Designing a minibinder for a DUF5320 helix

An exposed helix offers no deep pocket, so a binder must shield a narrow stripe of hydrophobic side chains from water while accommodating the charges beside it. Here the helix belongs to a DUF5320 domain-containing protein from an unclassified Hyphomicrobium. All structures and binding effects described are computed predictions, and none has been measured.

Target sequence: MAQRPRQKAKRPAGRAKAAAPSAPGTPETRVKVLEQERDALKRELEVARQRIAALEESRSVVANRIDWIIESLSNVVDKGS

Starting binder: MSEEERKRRERVLKKLEKFQKIANDVLDEIDEIIDEMDKLIKEISSSSSESEESLSTLKSMKKYMKKLRINFKKAVEKLLKEL

The binder lays two helices, joined by a loop, along a stripe that includes target Ile52, Leu55, Val62, Ile66, Ile69 and Leu73, flanked by target Arg51, Arg59 and Arg65. Each trial edits binder residues in the current lead, the best design so far, and only edits from a trial with a predicted gain carry forward.

Q: What does Leu40→Trp do in the first helix?

A: It gives a predicted loss. Leucine rests against target Arg51 and Ile52, whereas the tryptophan variant cannot be placed reliably. The indole ring may be too bulky here.

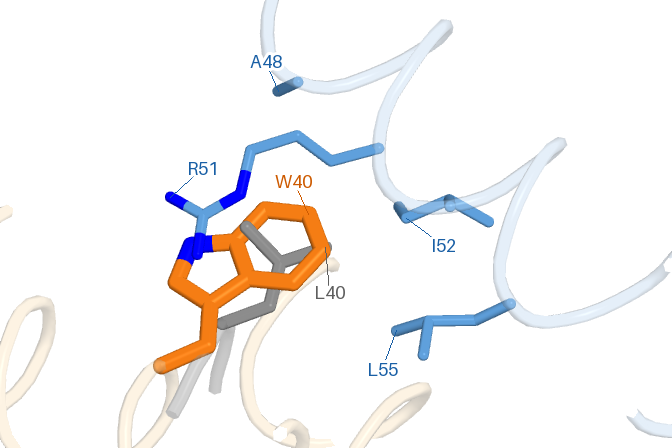
Leu40→Trp is shown with the old side chain gray, the new one orange, and target Ala48, Arg51, Ile52 and Leu55 blue. Here and below, any dashes link polar atoms that lie close in one sampled model; a bond that most other predictions lack is treated as absent in the text.

Q: How do Val26→Leu, Ile33→Thr, Leu58→Ile and Leu68→Phe fare together?

A: The predicted loss is large. Originally, binder Val26 meets target Ile66 and Ile69, while the other three meet target Ser58, Ile52 and Ile66, respectively. Reshaping so much of the interface may spoil the fit, but the variant's placement is uncertain and no edit can be singled out.

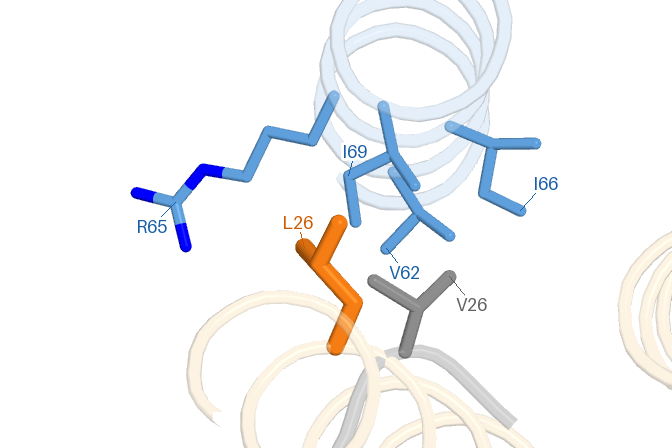
Val26→Leu appears beside target Val62, Arg65, Ile66 and Ile69.

Q: What follows from Val76→Phe in the second helix?

A: A predicted gain follows, and this becomes the current lead. Valine only grazes target Ile70 and Leu73, while phenylalanine packs against target Ile69 and Leu73. The ring probably covers hydrophobic surface that valine cannot reach. Binder Met61 also picks up target Leu55.

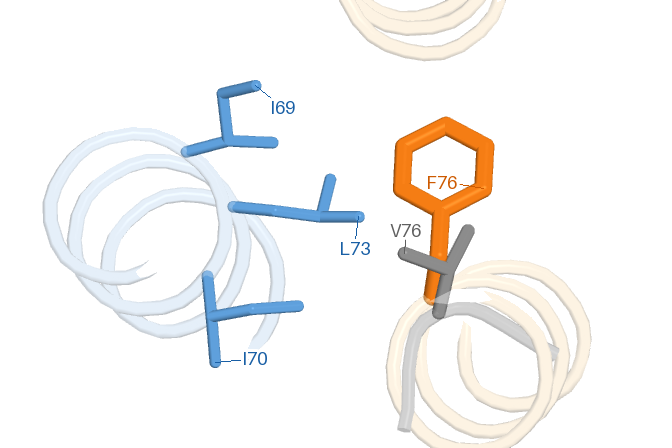
Val76→Phe is shown with target Ile69, Ile70 and Leu73.

Q: What about Met37→Ile in the first helix?

A: The edit joins the current lead with a predicted gain. Both side chains lie against target Leu55, so the contacts alone do not explain it. Branched isoleucine may give up less freedom on binding than flexible methionine.

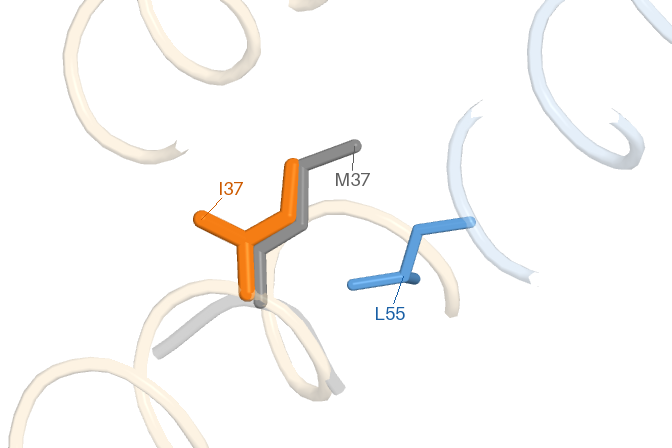
Met37→Ile appears beside target Leu55.

Q: What happens with Ile37→Lys, Leu40→Ile, Lys74→Asp and Phe76→Ala?

A: They bring a large predicted loss, and no dependable arrangement emerges. Binder Leu40 lies against target Arg51 beforehand, and binder Lys74 has no steady partner. Placing a charge by target Leu55 and removing the ring from target Ile69 and Leu73 are both plausible causes.

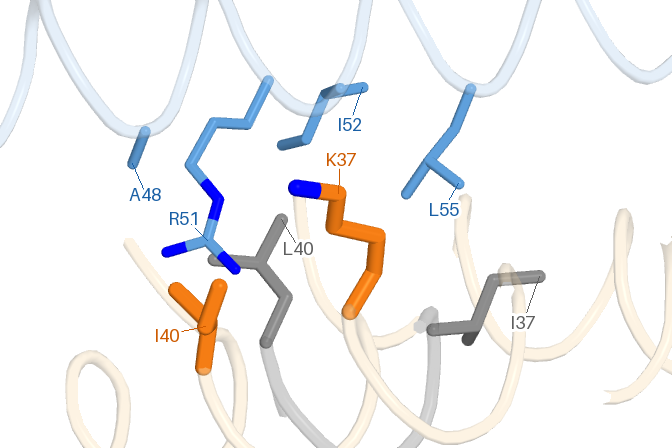
Leu40→Ile and Ile37→Lys are overlaid on the earlier pose, near target Arg51, Ile52 and Leu55.

Q: How does Val12→Ile fare, early in the first helix?

A: Predicted binding is essentially unchanged, so valine stays. Neither side chain steadily touches the target, which probably leaves the extra carbon little to do.

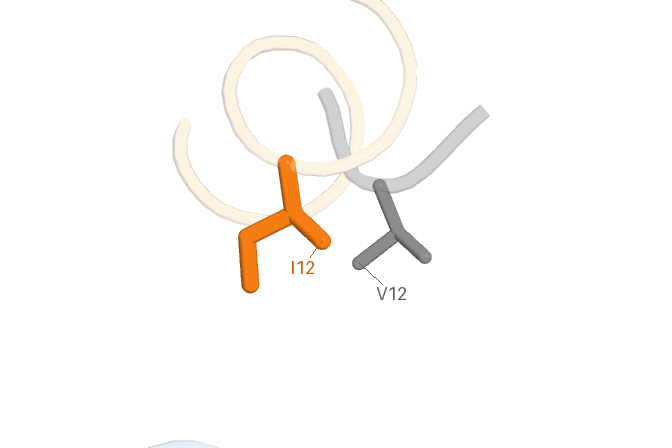
Val12→Ile is shown with no target residue close enough to draw.

Q: What comes of Glu36→Met, Leu40→Ile, Tyr64→Lys and Phe76→Leu?

A: A large predicted loss results, with the binder's position unresolved. The edits remove a salt bridge to target Arg51, reshape the leucine beside it, put a positive charge where tyrosine meets target Arg59, and shrink the side chain covering target Ile69 and Leu73. Any could contribute.

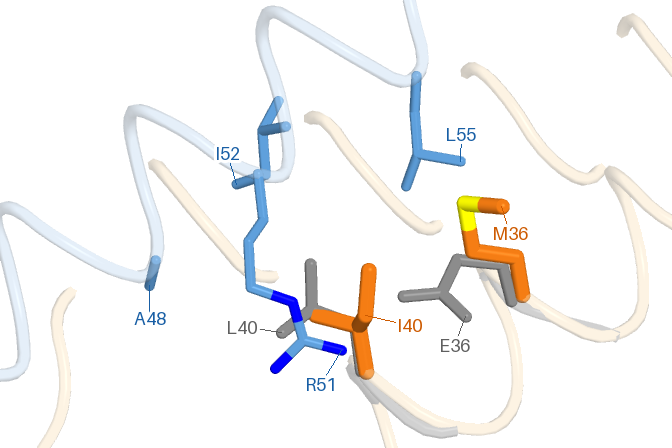
Leu40→Ile and Glu36→Met are overlaid on the earlier pose, near target Arg51, Ile52 and Leu55.

Q: What do Glu43→Lys, Met61→Arg, Tyr64→Asp and Leu68→Ala do?

A: They produce a large predicted loss, without a trustworthy complex. In the current lead, binder Glu43 pairs with target Arg51, and the other three together cover target Leu55, Glu56, Arg59 and Ile66. Repulsion from the arginines and reduced packing may both matter.

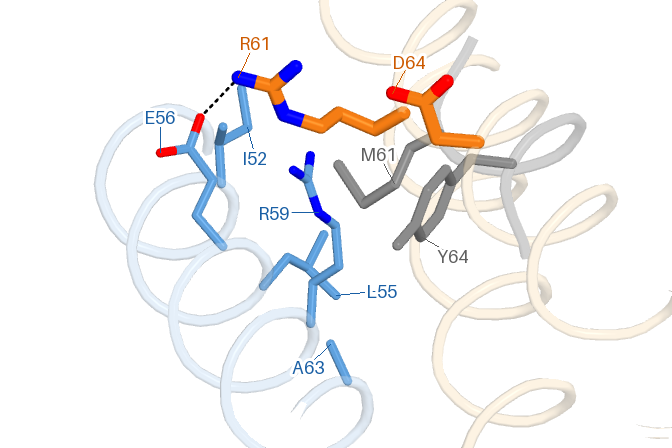
Met61→Arg and Tyr64→Asp appear with target Leu55, Glu56 and Arg59.

Q: What about Ser51→Ala in the loop?

A: The predicted loss is large. Serine only brushes target Leu45, which hardly explains why the variant cannot be placed with confidence. Its hydroxyl might help shape the loop.

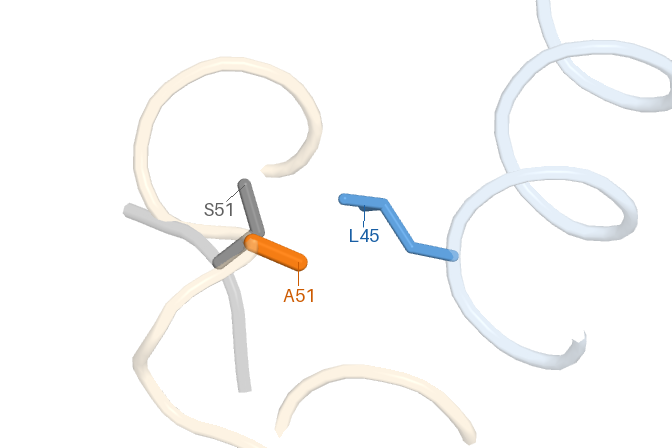
Ser51→Ala is overlaid on the earlier pose, beside target Leu45.

Q: How does Glu29→Asp fare in the first helix?

A: The prediction holds level, and glutamate stays. The shorter aspartate keeps the salt bridge to target Arg65 but gives up packing against target Val62, suggesting that this particular packing adds little.

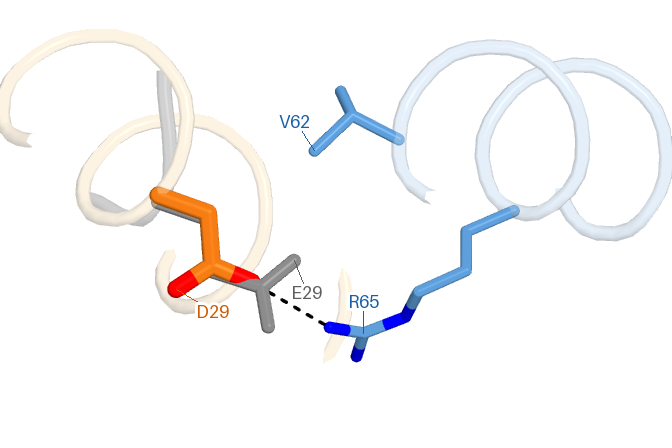
Glu29→Asp is shown with target Val62 and Arg65.

Q: What follows from Ser47→Leu in the loop?

A: This trial ends in a predicted loss. Serine skims target Glu44, while leucine packs against both target Leu41 and Glu44. However, binder Ser49 loses target Leu41 and binder Glu29 loses target Val62, so the new contact may come at the expense of the wider fit.

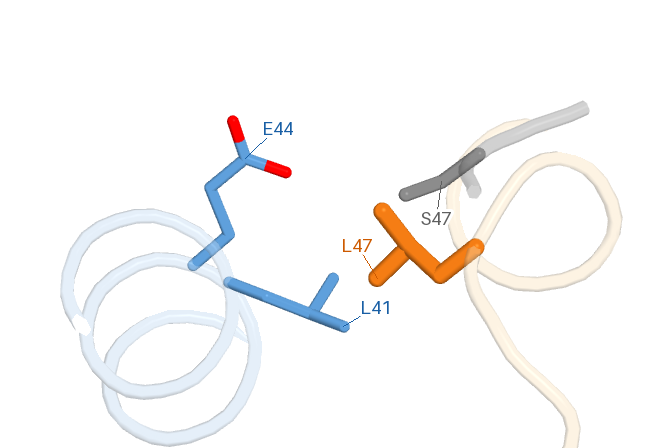
Ser47→Leu appears beside target Leu41 and Glu44.

Q: What happens with Phe19→Leu, Glu29→Lys, Glu36→Leu and Phe72→Tyr?

A: The result is a large predicted loss, with no reliable bound structure. The edits remove acidic partners of target Arg65 and Arg51, take a ring from target Ser72, Leu73 and Val76, and add a hydroxyl to the ring facing target Ile66, Ile69 and Ile70. Their effects cannot be separated.

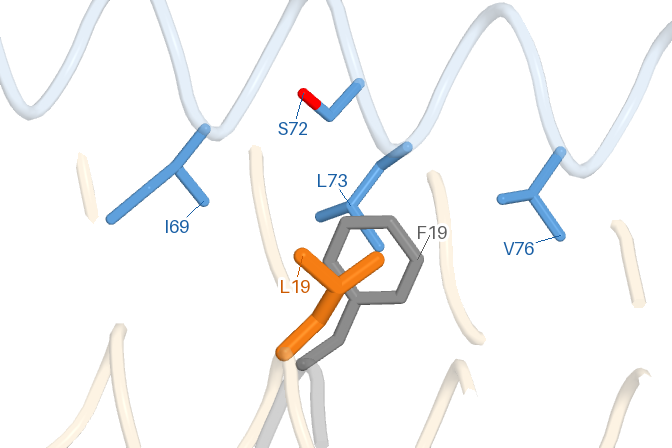
Phe19→Leu is shown with target Ile69, Ser72, Leu73 and Val76.

Q: What comes of Asp25→Gln, Ile30→Tyr, Leu79→Ala and Leu83→Met?

A: Together they give a large predicted loss and an uncertain placement. Beforehand, binder Asp25 grazes target Arg65, binder Ile30 meets target Val62, and the two leucines cover target Ile70, Leu73, Ser74, Val76 and Val77. Tyrosine may crowd its site, and alanine may leave a gap.

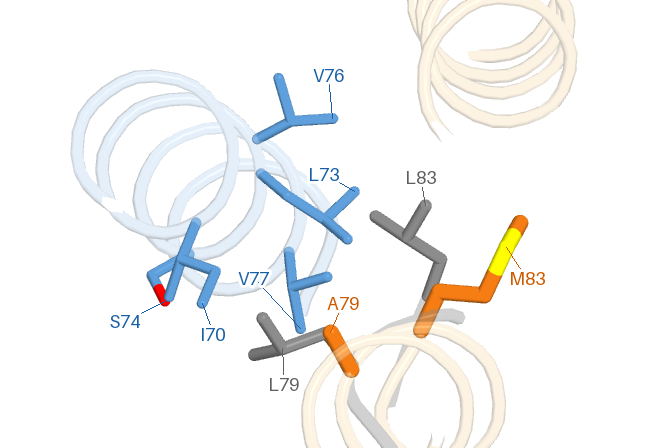
Leu79→Ala and Leu83→Met appear with target Ile70, Leu73, Val76 and Val77.

Q: How do Glu36→Lys, Lys39→Val, Leu40→Pro and Leu83→Phe fare?

A: They incur a large predicted loss. Binder position 36 loses its salt bridge to target Arg51 and most of its contact with target Leu55, and phenylalanine fails to keep leucine's contacts with target Val76 and Val77. Valine does remove a like charge near target Arg51. Proline still touches that arginine but, lacking a backbone amide hydrogen, may disrupt the helix.

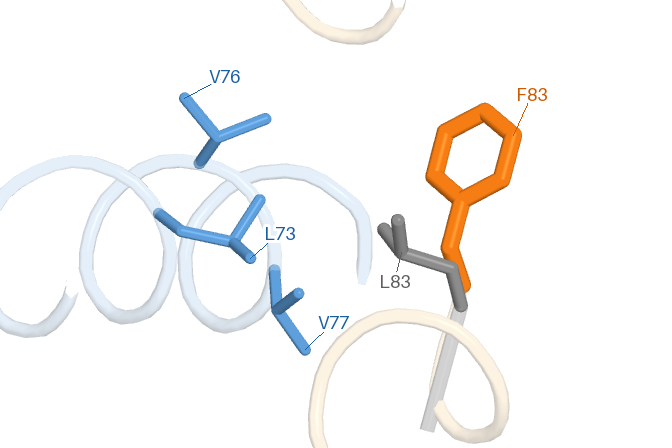
Leu83→Phe is shown with target Leu73, Val76 and Val77.

Q: What do Glu43→Arg, Ser48→Thr, Leu68→Ala and Leu79→Asn do?

A: A large predicted loss follows. The first three edits respectively lose the salt bridge to target Arg51, a light touch on target Leu41 and packing against target Ile66. Polar asparagine keeps target Leu73 but releases target Ile70, Ser74 and Val77. These costs probably add up.

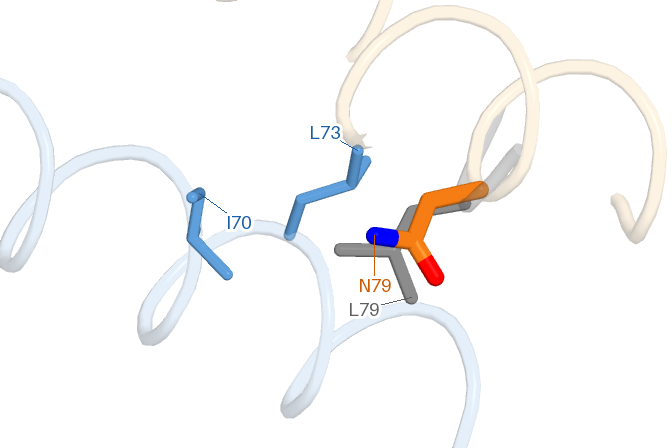
Leu79→Asn appears near target Ile70 and Leu73, with the old binder overlaid on the new pose.

Q: What about Leu83→Gly at the binder's C-terminus?

A: Predicted binding is about the same, so leucine stays. Leucine covers target Val76 and Val77, while glycine only brushes the latter. Binder Leu80 gains target Leu73, perhaps compensating, although binder Ser49 loses target Leu41.

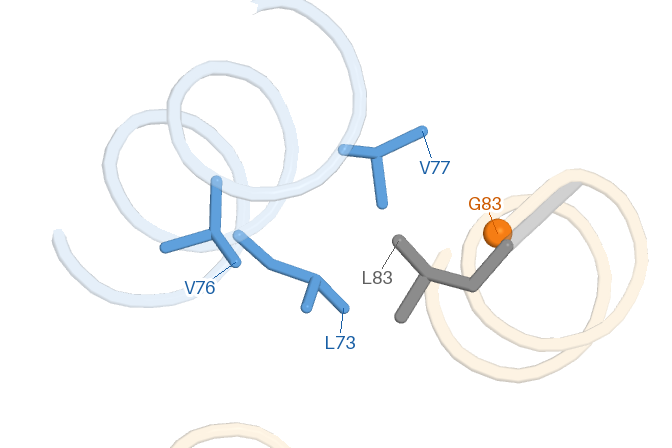
Leu83→Gly is shown with target Leu73, Val76 and Val77.

Q: What happens with Phe19→Ile, Glu36→Lys, Glu50→Asn and Leu68→Met?

A: They yield a predicted gain, and all enter the current lead. Isoleucine keeps target Ser72 and Leu73 but releases target Val76, which binder Lys15 and Leu16 take up, while binder Ala23 gains target Ile69. Methionine keeps target Ile66 and adds target Ala63. Binder Lys36 retains target Leu55 without the salt bridge to target Arg51, and loop position 50 has no steady contact either way. Broader packing may outweigh the lost charge pair, though no single edit can be credited.

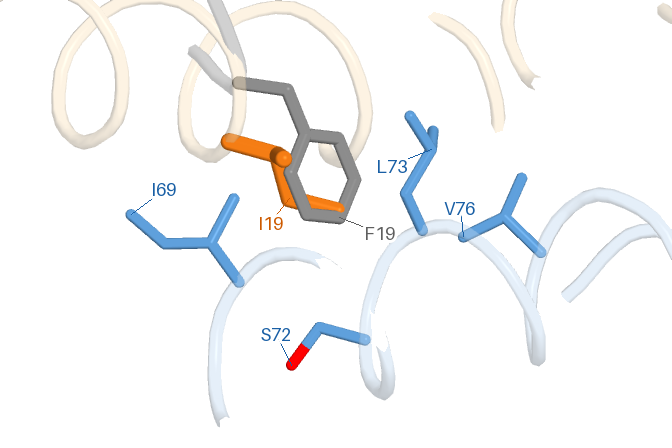
Phe19→Ile appears with target Ile69, Ser72, Leu73 and Val76.

This design is the best overall, with a large predicted gain over the start and a confidently modelled interface. It carries Phe19→Ile, Glu36→Lys, Met37→Ile, Glu50→Asn, Leu68→Met and Val76→Phe.

Final binder: MSEEERKRRERVLKKLEKIQKIANDVLDEIDEIIDKIDKLIKEISSSSSNSEESLSTLKSMKKYMKKMRINFKKAFEKLLKEL

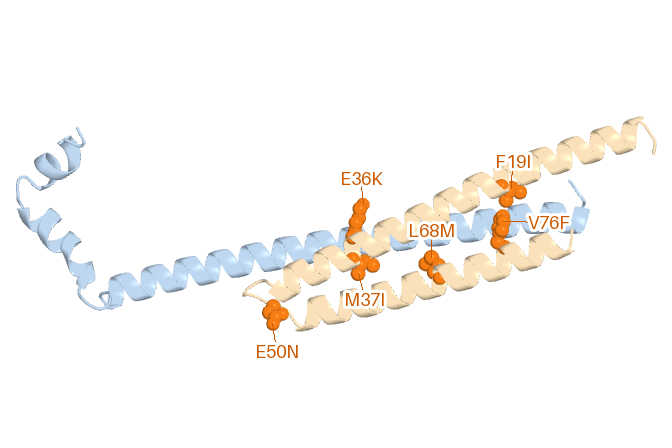
The final complex shows the target in pale blue and the binder in pale orange, with side chains that differ from the start as orange spheres.

The predictions favor continuous hydrophobic cover along the target helix. Single edits support phenylalanine at binder position 76, against target Ile69 and Leu73, and isoleucine at 37, against target Leu55. Binder Val26, Ile30, Ile33, Met61, Phe72 and Leu79 extend that surface, as do binder Ile19 and Met68, though all are tested only in combinations. Binder positions 12 and 83 show some tolerance.

At the edges, the favored design keeps acids at binder positions 29 and 43, facing target Arg65 and Arg51, and binder Tyr64 against target Arg59. Either acid serves at 29, while position 36 need not be acidic. The predictions disfavor tryptophan at binder position 40, leucine at 47 and alanine at 51. With less certainty, they also argue against proline within a helix, and against small or polar replacements for the side chains at the heart of the hydrophobic interface.